# Side-chain swaps in a nanobody against IscA

The target is the Fe-S cluster assembly iron-binding protein IscA from Pseudonocardiaceae.

Target sequence: MLALTDAAADAITALTTQEGQQDNGGLRFSVQEDEQSGAALALTLAEQPESGDEVVKAEDGARVFLEAQAAELLSDKVLDVQPDDEGQLNFAIRDQD

Starting nanobody, numbered sequentially along the chain: QVQLVESGGGSVQAGGSLRLSCAASGKTSRILEYGWFRQAPGKEREGVAALLTLFGTTYYADSVKGRFTVSLDNAKNTVYLQMNSLKPEDTALYYCAAAKEAVLGRIAESDFDYWGQGTQVTVSA

A model of the two together, with the target as the first chain:
């Protein structure tokens, strides 16, 4: 199951609140397939989960929605945030220890 | 709902540099990916560079890697493409694109929702 750091959960809550979606919204991961390039991970800001999504919920109420293929790809990963050189926080996907 | 206007195109000799700008307006808070594409005469439009706003991640086509840099100024909602060491084969109409869905690890035309009109870049030998 995808793990969320506290920092990632805080960032998701901020994004969903900014978009007025704090009640049911979250980050949604899915798999986009292309005939030439194969499968790639896709991300959208969703108002609610789709039917069959796995829901990862943090203590603060932040939500990540995972389409079945995305849930499999991210099952051993951590969603984190890291500051860039400008001090802006960016999401990152890394391996679990 | 999102408008994109490119600028900064022009003519330059091989080895030169240009910086393209793409001003985004409208409901830009929902944009999760920006991309640059180009189309040379008689060829299909191809991905050049992309930037994922939530990940700060950038991707480049192999043909431009190390020479082109994509960046975003969030305060101005403006995406830039810095093009260095330009070659005649970089001659094309360059398009800015934006998407409400970010796709990691690829630059594919079908992943983008909004498109600019393009700006011409001409590199002479």
């Amino acid at each position: 199951m995808l793990a969320l750091t506290d920092a990632a959960a805080d960032a998701i809550t901020a994004l969903t609140t900014q978009e007025g979606q704090q009640d049911n919204g979250g980050l949604r991961f899915s798999v986009q397939e292309d005939e030439q390039s194969g499968a790639a991970l896709a991300l959208t800001l969703a108002e609610q989960p789709e039917s069959g999504d796995e829901v990862v919920k943090a203590e603060d109420g932040a939500r990540v929605f995972l389409e079945a293929q995305a849930a499999e790809l991210l099952s051993d990963k951590v969603l984190d945030v890291q500051p860039d050189d400008e001090g802006q926080l960016n999401f990152a996907i890394r391996d679990q220890d | 709902q999102v408008q994109l206007v490119e600028s900064g195109g022009g003519s330059v000799q091989a080895g030169g540099s240009l910086r393209l700008s793409c001003a985004a307006s409208g409901k830009t808070s929902r944009i999760l990916e920006y991309g640059w594409f180009r189309q040379a005469p008689g060829k299909e439009r191809e991905g050049v560079a992309a930037l994922l706003t939530l990940f700060g991640t950038t991707y480049y086509a192999d043909s431009v890697k190390g020479r082109f840099t994509v960046s975003l100024d969030n305060a101005k909602n403006t995406v830039y493409l810095q093009m260095n060491s330009l070659k005649p084969e970089d001659t094309a109409l360059y398009y800015c694109a934006a998407a409400k869905e970010a796709v990691l690890g690829r630059i594919a035309e079908s992943d983008f929702d909004y498109w600019g009109q393009g700006t011409q870049v001409t590199v002479s030998a």

All structures and binding outcomes here are computer predictions, not measurements.

## CDR2 and CDR3 along the target's strands

What happens when the nanobody has valine in place of Gly56 and isoleucine in place of Val103?

Prediction: Binding is expected to weaken relative to the starting design, which remains the running best. Gly56 makes a backbone hydrogen bond to target Asn90, while Val103 only grazes the target. The variant has no reliable modelled pose, and the two effects cannot be separated.

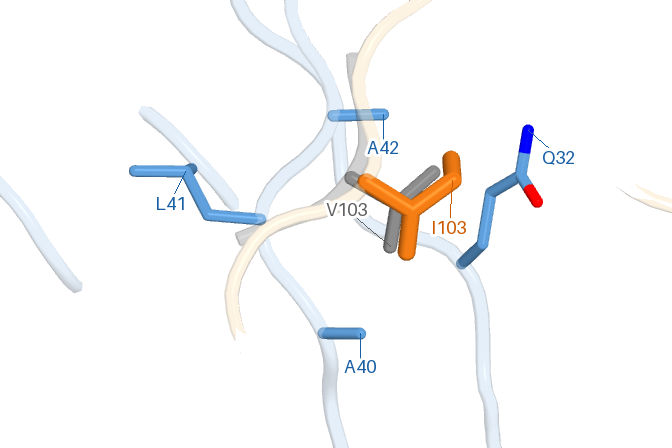
Isoleucine (new, orange) in place of Val103 (old, gray), beside target Gln32, Ala40, Leu41 and Ala42 (blue). Here and below, any dashes link polar atoms that lie close in one sampled model; the discussion ignores those that don't recur across predictions.

What about glutamine in place of Leu54, methionine in place of Phe55 and leucine in place of Ala102?

Prediction: The trio is predicted to weaken binding greatly. Leu54 and Phe55 cover a hydrophobic patch around target Phe91, and Ala102 pairs its backbone with that of target Leu43. The variant cannot be placed with confidence, perhaps because that cover is disturbed.

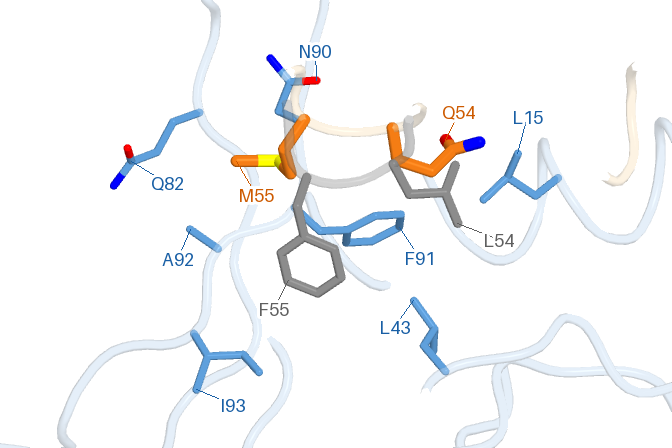
Methionine in place of Phe55 and glutamine in place of Leu54, overlaid on the earlier pose near target Leu15, Leu43 and Phe91.

What does glutamine in place of Leu54 do alone?

Prediction: It weakens computed binding. Leucine rests against target Leu15 and Phe91 and shares a backbone hydrogen bond with Phe91. No dependable pose emerges with glutamine, whose polar amide probably suits these oily neighbours poorly.

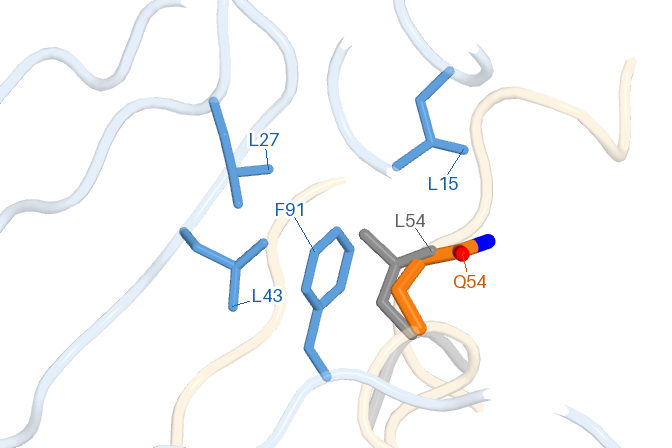
Glutamine in place of Leu54, near target Leu15, Leu27, Leu43 and Phe91.

How does a variant with leucine in place of Phe55 and phenylalanine in place of Ala102 fare?

Prediction: Its modelled binding is much weaker. It removes a ring that touches target Phe29, Leu43, Phe91, Ala92 and Ile93, and adds one where the binder's backbone meets Leu43. The resulting pose is uncertain, and either swap could be responsible.

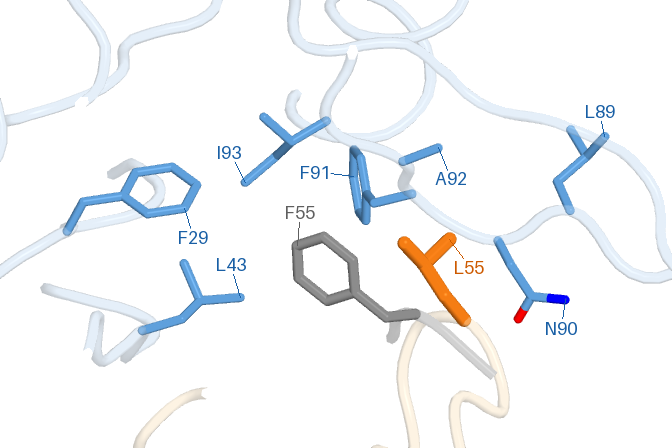
Leucine in place of Phe55, overlaid on the earlier pose near target Phe29, Leu43 and Phe91.

What follows from leucine in place of Arg30, proline in place of Phe55 and histidine in place of Lys100?

Prediction: Together they are expected to weaken binding. The variant gives up Arg30's salt bridge to target Glu19 as well as the Phe55 ring. Lys100 bonds to target Thr44 through backbone, but without a trustworthy pose it is unclear whether histidine does too.

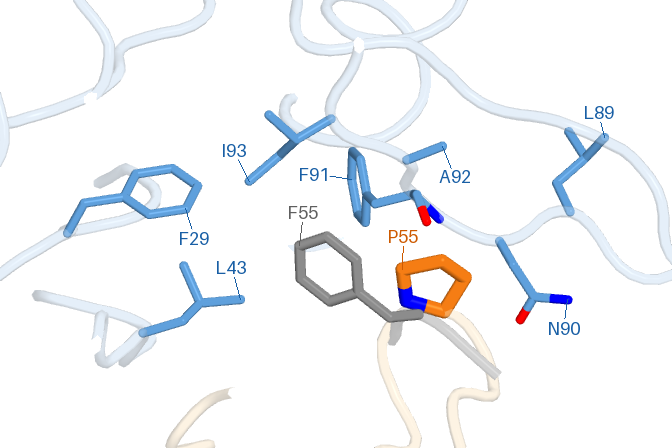
Proline in place of Phe55, overlaid on the earlier pose near target Phe29, Phe91 and Ile93.

And valine in place of Phe55, by itself?

Prediction: Computed binding weakens sharply. No convincing complex is found. Valine is hydrophobic but short, and probably cannot span target Phe29, Leu43, Phe91 and Ile93 as the ring does.

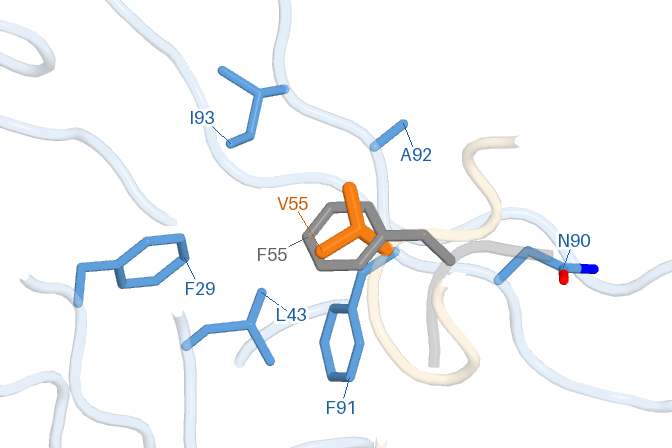
Valine in place of Phe55, among target Phe29, Leu43, Phe91 and Ile93.

What comes of tryptophan in place of Phe55 with glutamate in place of Leu104?

Prediction: Much weaker binding is expected. Leu104 lies against target Leu41 and pairs with its backbone. A charge may be unwelcome there, and tryptophan may be too bulky for the Phe55 site, but the pose is too uncertain to confirm either idea.

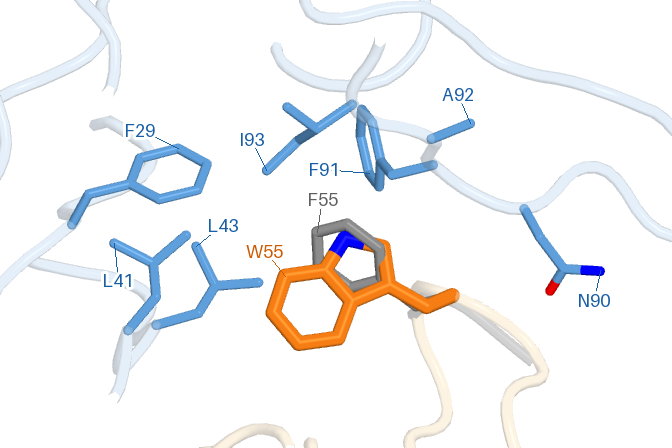
Tryptophan in place of Phe55, near target Phe29, Leu41, Leu43 and Phe91.

## CDR1 and the patch around target Phe91

What is the effect of valine in place of the binder's Ile31?

Prediction: This swap is predicted to weaken binding greatly. Ile31 has no lasting contact with the target and the variant has no reliable pose, so contacts do not explain the result. Isoleucine may support the shape of CDR1.

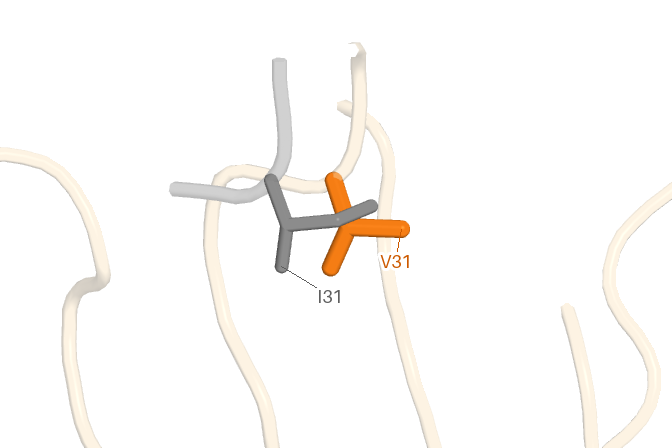
Valine in place of Ile31, with no target residue close enough to show.

How about arginine in place of Phe55?

Prediction: Modelled binding becomes far weaker. A flexible, charged side chain is probably a poor substitute for a ring among target Phe29, Leu43 and Phe91, and the variant finds no convincing position.

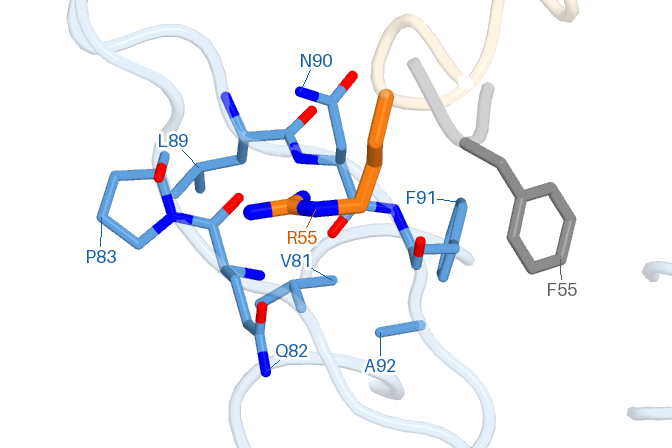
Arginine in place of Phe55, overlaid on the earlier pose near target Asn90, Phe91 and Ala92.

## The loops facing target Gln32, Asp34 and Phe91

What does arginine in place of the binder's Glu101 do?

Prediction: It is predicted to strengthen binding greatly, and the variant becomes the running best. Glutamate hydrogen-bonds to target Gln32 and touches Ala42, whereas arginine lies against Thr44. Elsewhere, binder Leu32 reaches target Leu45, and binder Arg106 gains a salt bridge to target Asp34 and a hydrogen bond to the Glu33 backbone. The charge reversal plausibly suits this acidic target.

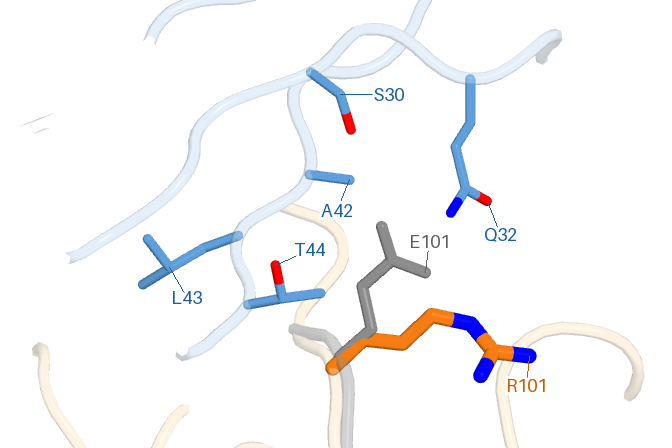
Arginine in place of Glu101, near target Gln32, Ala42 and Thr44.

With Arg101 kept, what about histidine in place of Phe55, methionine in place of Leu104 and glutamate in place of Asp111?

Prediction: Computed binding is much weaker. In the running best, Phe55's hydrophobic contacts include target Leu79, Leu104 meets target Leu41, and Asp111 only brushes target Gln32. The new pose is unreliable. Losing Phe55 is a likely cause, though it is not isolated here.

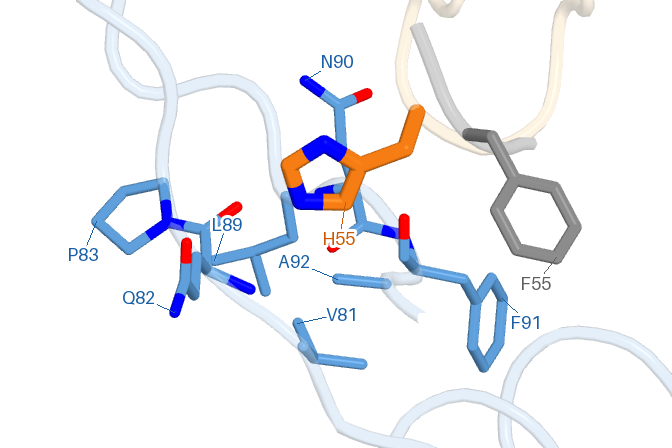
Histidine in place of Phe55, overlaid on the earlier pose near target Asn90, Phe91 and Ala92.

What happens with tyrosine in place of Phe55 and serine in place of Arg106?

Prediction: The pair should weaken binding severely, according to the model. Serine is uncharged and probably too short to keep Arg106's links to target Gln32, Glu33 and Asp34, while tyrosine brings a hydroxyl to a nonpolar site. No dependable structure shows which matters more.

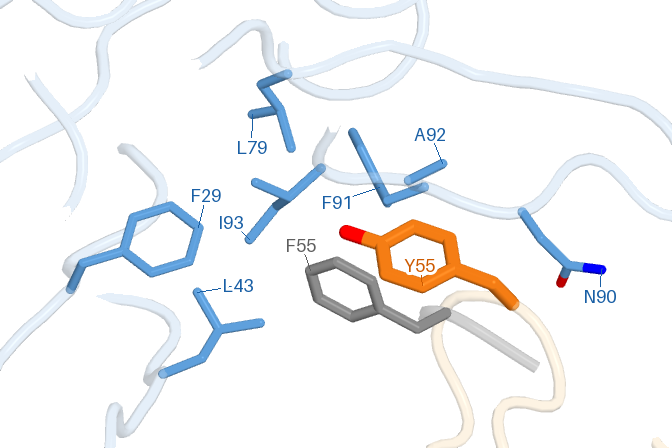
Tyrosine in place of Phe55, overlaid on the earlier pose near target Phe29, Leu79 and Phe91.

## Around target Leu41, Leu43 and Asn90

How does the binder fare with methionine in place of Leu54 and tyrosine in place of Ala102?

Prediction: Binding is expected to strengthen, and both swaps join the running best. Methionine still touches target Leu15 and Phe91, though the backbone bond to Phe91 is lost. Tyrosine keeps the backbone pairing with target Leu43 and extends to Asn90, resting against it and forming a hydrogen bond. Binder Arg30 gains a salt bridge to target Glu47, while Phe55 trades target Phe29 and Leu43 for Ala11.

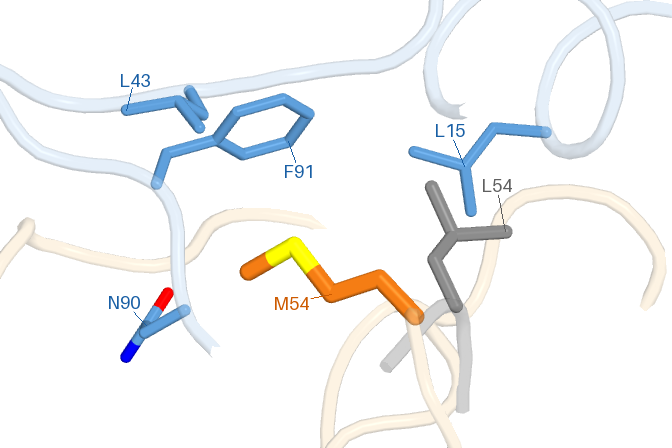
Methionine in place of Leu54 near target Leu15 and Phe91, with the old binder overlaid on the new pose.

What if alanine returns in place of Tyr102?

Prediction: The reversal greatly weakens modelled binding. The backbone bond to target Leu43 survives, but this position's contacts with Asn90 vanish, as does binder Arg30's bridge to target Glu47. Since Met54 is still present, the preceding gain appears to depend on tyrosine.

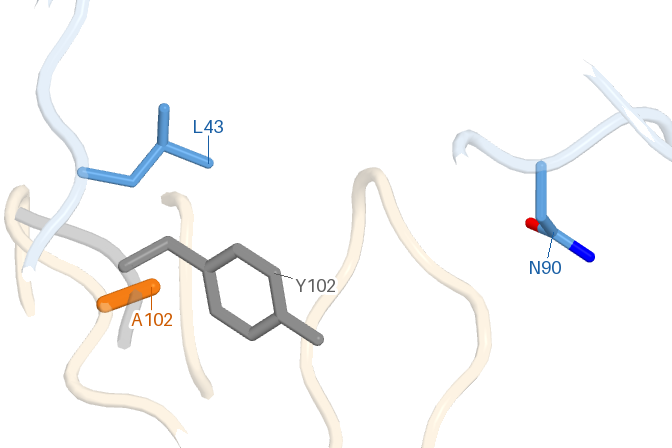
Alanine in place of Tyr102, beside target Leu43 and Asn90.

And phenylalanine in place of Tyr102?

Prediction: Far weaker binding is predicted. Lacking only the hydroxyl, the ring settles against target Leu43 and no longer engages Asn90. Binder Tyr59 also loses target Asp84. This suggests that tyrosine's advantage rests on its hydrogen bond more than its bulk.

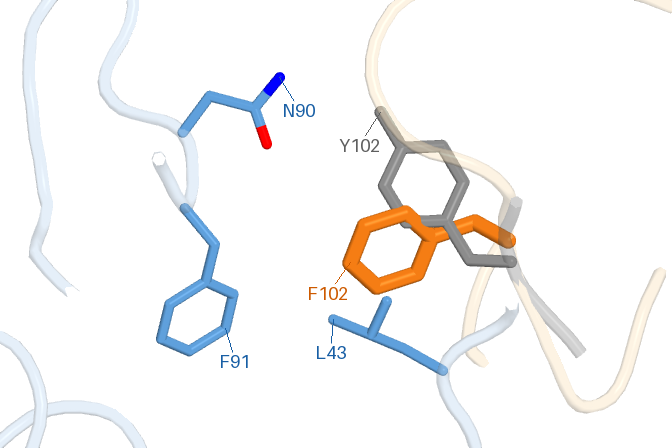
Phenylalanine in place of Tyr102, beside target Leu43, Asn90 and Phe91.

What do lysine in place of Arg101 and alanine in place of Tyr102 do together?

Prediction: They weaken computed binding by a wide margin. Lysine keeps the charge and the contacts with target Ala42 and Thr44, but lacks the hydrogen bond to Gln32 that arginine makes in the running best. Alanine again gives up target Asn90. That swap is costly alone, so lysine's share is unclear.

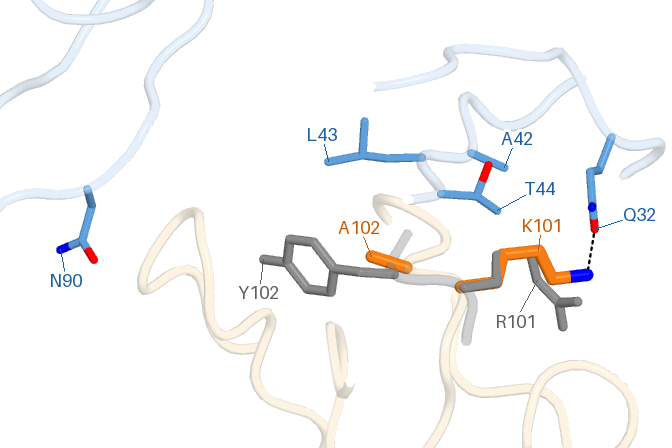
Lysine in place of Arg101 and alanine in place of Tyr102, near target Gln32, Leu43, Thr44 and Asn90.

What results from lysine in place of Tyr59 and threonine in place of Val103?

Prediction: The variant is expected to bind more weakly. Tyr59 hydrogen-bonds to target Asp84 and Asn90 and lies against Asp84, Glu86 and Gln88. Lysine makes no lasting contact despite the nearby acids. Threonine, like valine, only skims the target, so losing tyrosine is the likelier cause.

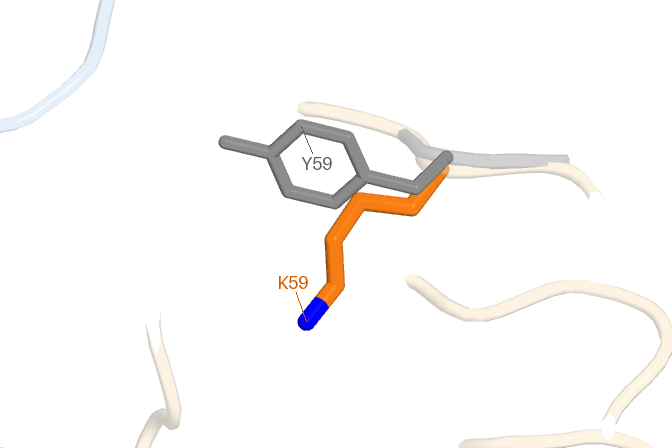
Lysine in place of Tyr59, with the old binder overlaid on the new pose and no target residue close enough to show.

What about lysine in place of Arg101, alanine in place of Tyr102 and phenylalanine in place of Leu104?

Prediction: This combination is predicted to strengthen binding, and all three swaps enter the running best. Leu104 touches target Phe91, whereas phenylalanine, in a shifted pose, contacts Phe29, Leu41 and Ile93 while keeping the backbone bond to Leu41. Lys101 only grazes the target, and Ala102 retains just its backbone bond to target Leu43. Binder Arg30 switches its salt bridge from target Glu47 to Glu19, and Met54 pairs with the target's Phe91 backbone.

The same swaps at 101 and 102 fare far worse without Phe104, so the credit goes to phenylalanine. Its broad ring probably fills the hydrophobic surface more completely than leucine.

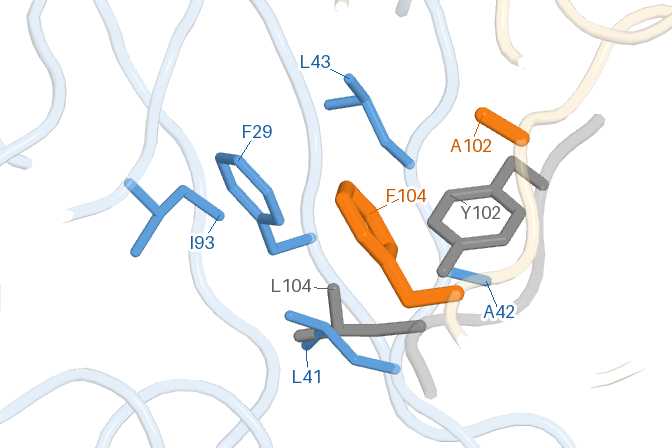
Phenylalanine in place of Leu104 and alanine in place of Tyr102 near target Phe29, Leu41, Leu43 and Ile93, with the old binder overlaid on the new pose.

With Phe104 present, what does glycine in place of Phe55 do?

Prediction: Modelled binding weakens greatly, leaving the running best unchanged. Glycine makes a backbone hydrogen bond to target Asn90 but has no side chain to cover Leu43, Leu79, Phe91, Ala92 and Ile93. Binder Phe104 trades target Ile93 for Leu43 and apparently cannot make up for the missing ring.

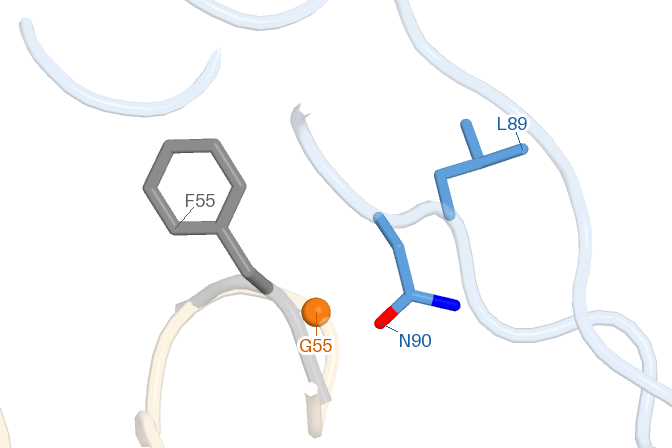
Glycine in place of Phe55 near target Leu89 and Asn90, with the old binder overlaid on the new pose.

## The whole interface

The best design overall: QVQLVESGGGSVQAGGSLRLSCAASGKTSRILEYGWFRQAPGKEREGVAALLTMFGTTYYADSVKGRFTVSLDNAKNTVYLQMNSLKPEDTALYYCAAAKKAVFGRIAESDFDYWGQGTQVTVSA

It carries methionine in place of Leu54, lysine in place of Glu101 and phenylalanine in place of Leu104. Its interface is modelled with confidence, and it is predicted to bind far more strongly than the starting nanobody.

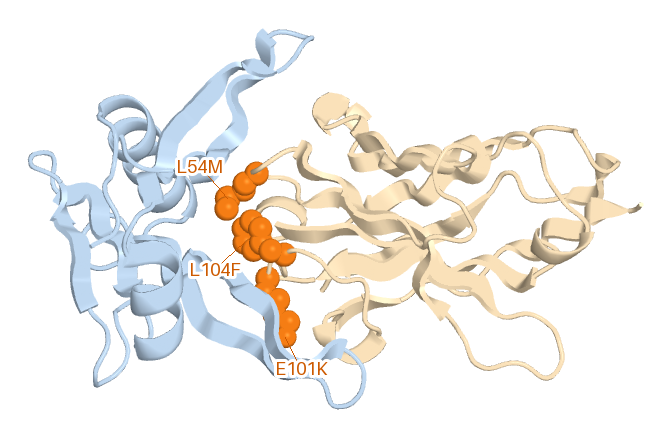
The final complex, with the target pale blue, the binder pale orange and side chains that differ from the start as orange spheres.

The predictions favor phenylalanine at binder positions 55 and 104, covering the hydrophobic strand surface formed by target Phe29, Leu41, Leu43, Leu79, Phe91 and Ile93. Beside them, position 54 suits nonpolar leucine or methionine. Backbone hydrogen bonds from positions 54, 102 and 104 tie the loops to target Phe91, Leu43 and Leu41, respectively.

Polar contacts surround this core. Binder Ser29 and Arg30 meet target Glu19, Arg106 bonds to the target backbone at Gln32 and Gly38, and Ser110 bonds to target Asp34. At position 101, arginine is favored over glutamate, while lysine appears in the best design without being tested alone. At 102, tyrosine is preferred to alanine or phenylalanine alongside Met54 and Leu104, but alanine serves once Phe104 is present.

The predictions argue against replacing Phe55, putting polar glutamine at 54 or shortening Ile31. Less directly, because other swaps accompany them, they also discourage a negative charge at 104 and the loss of Arg30, Tyr59 or Arg106.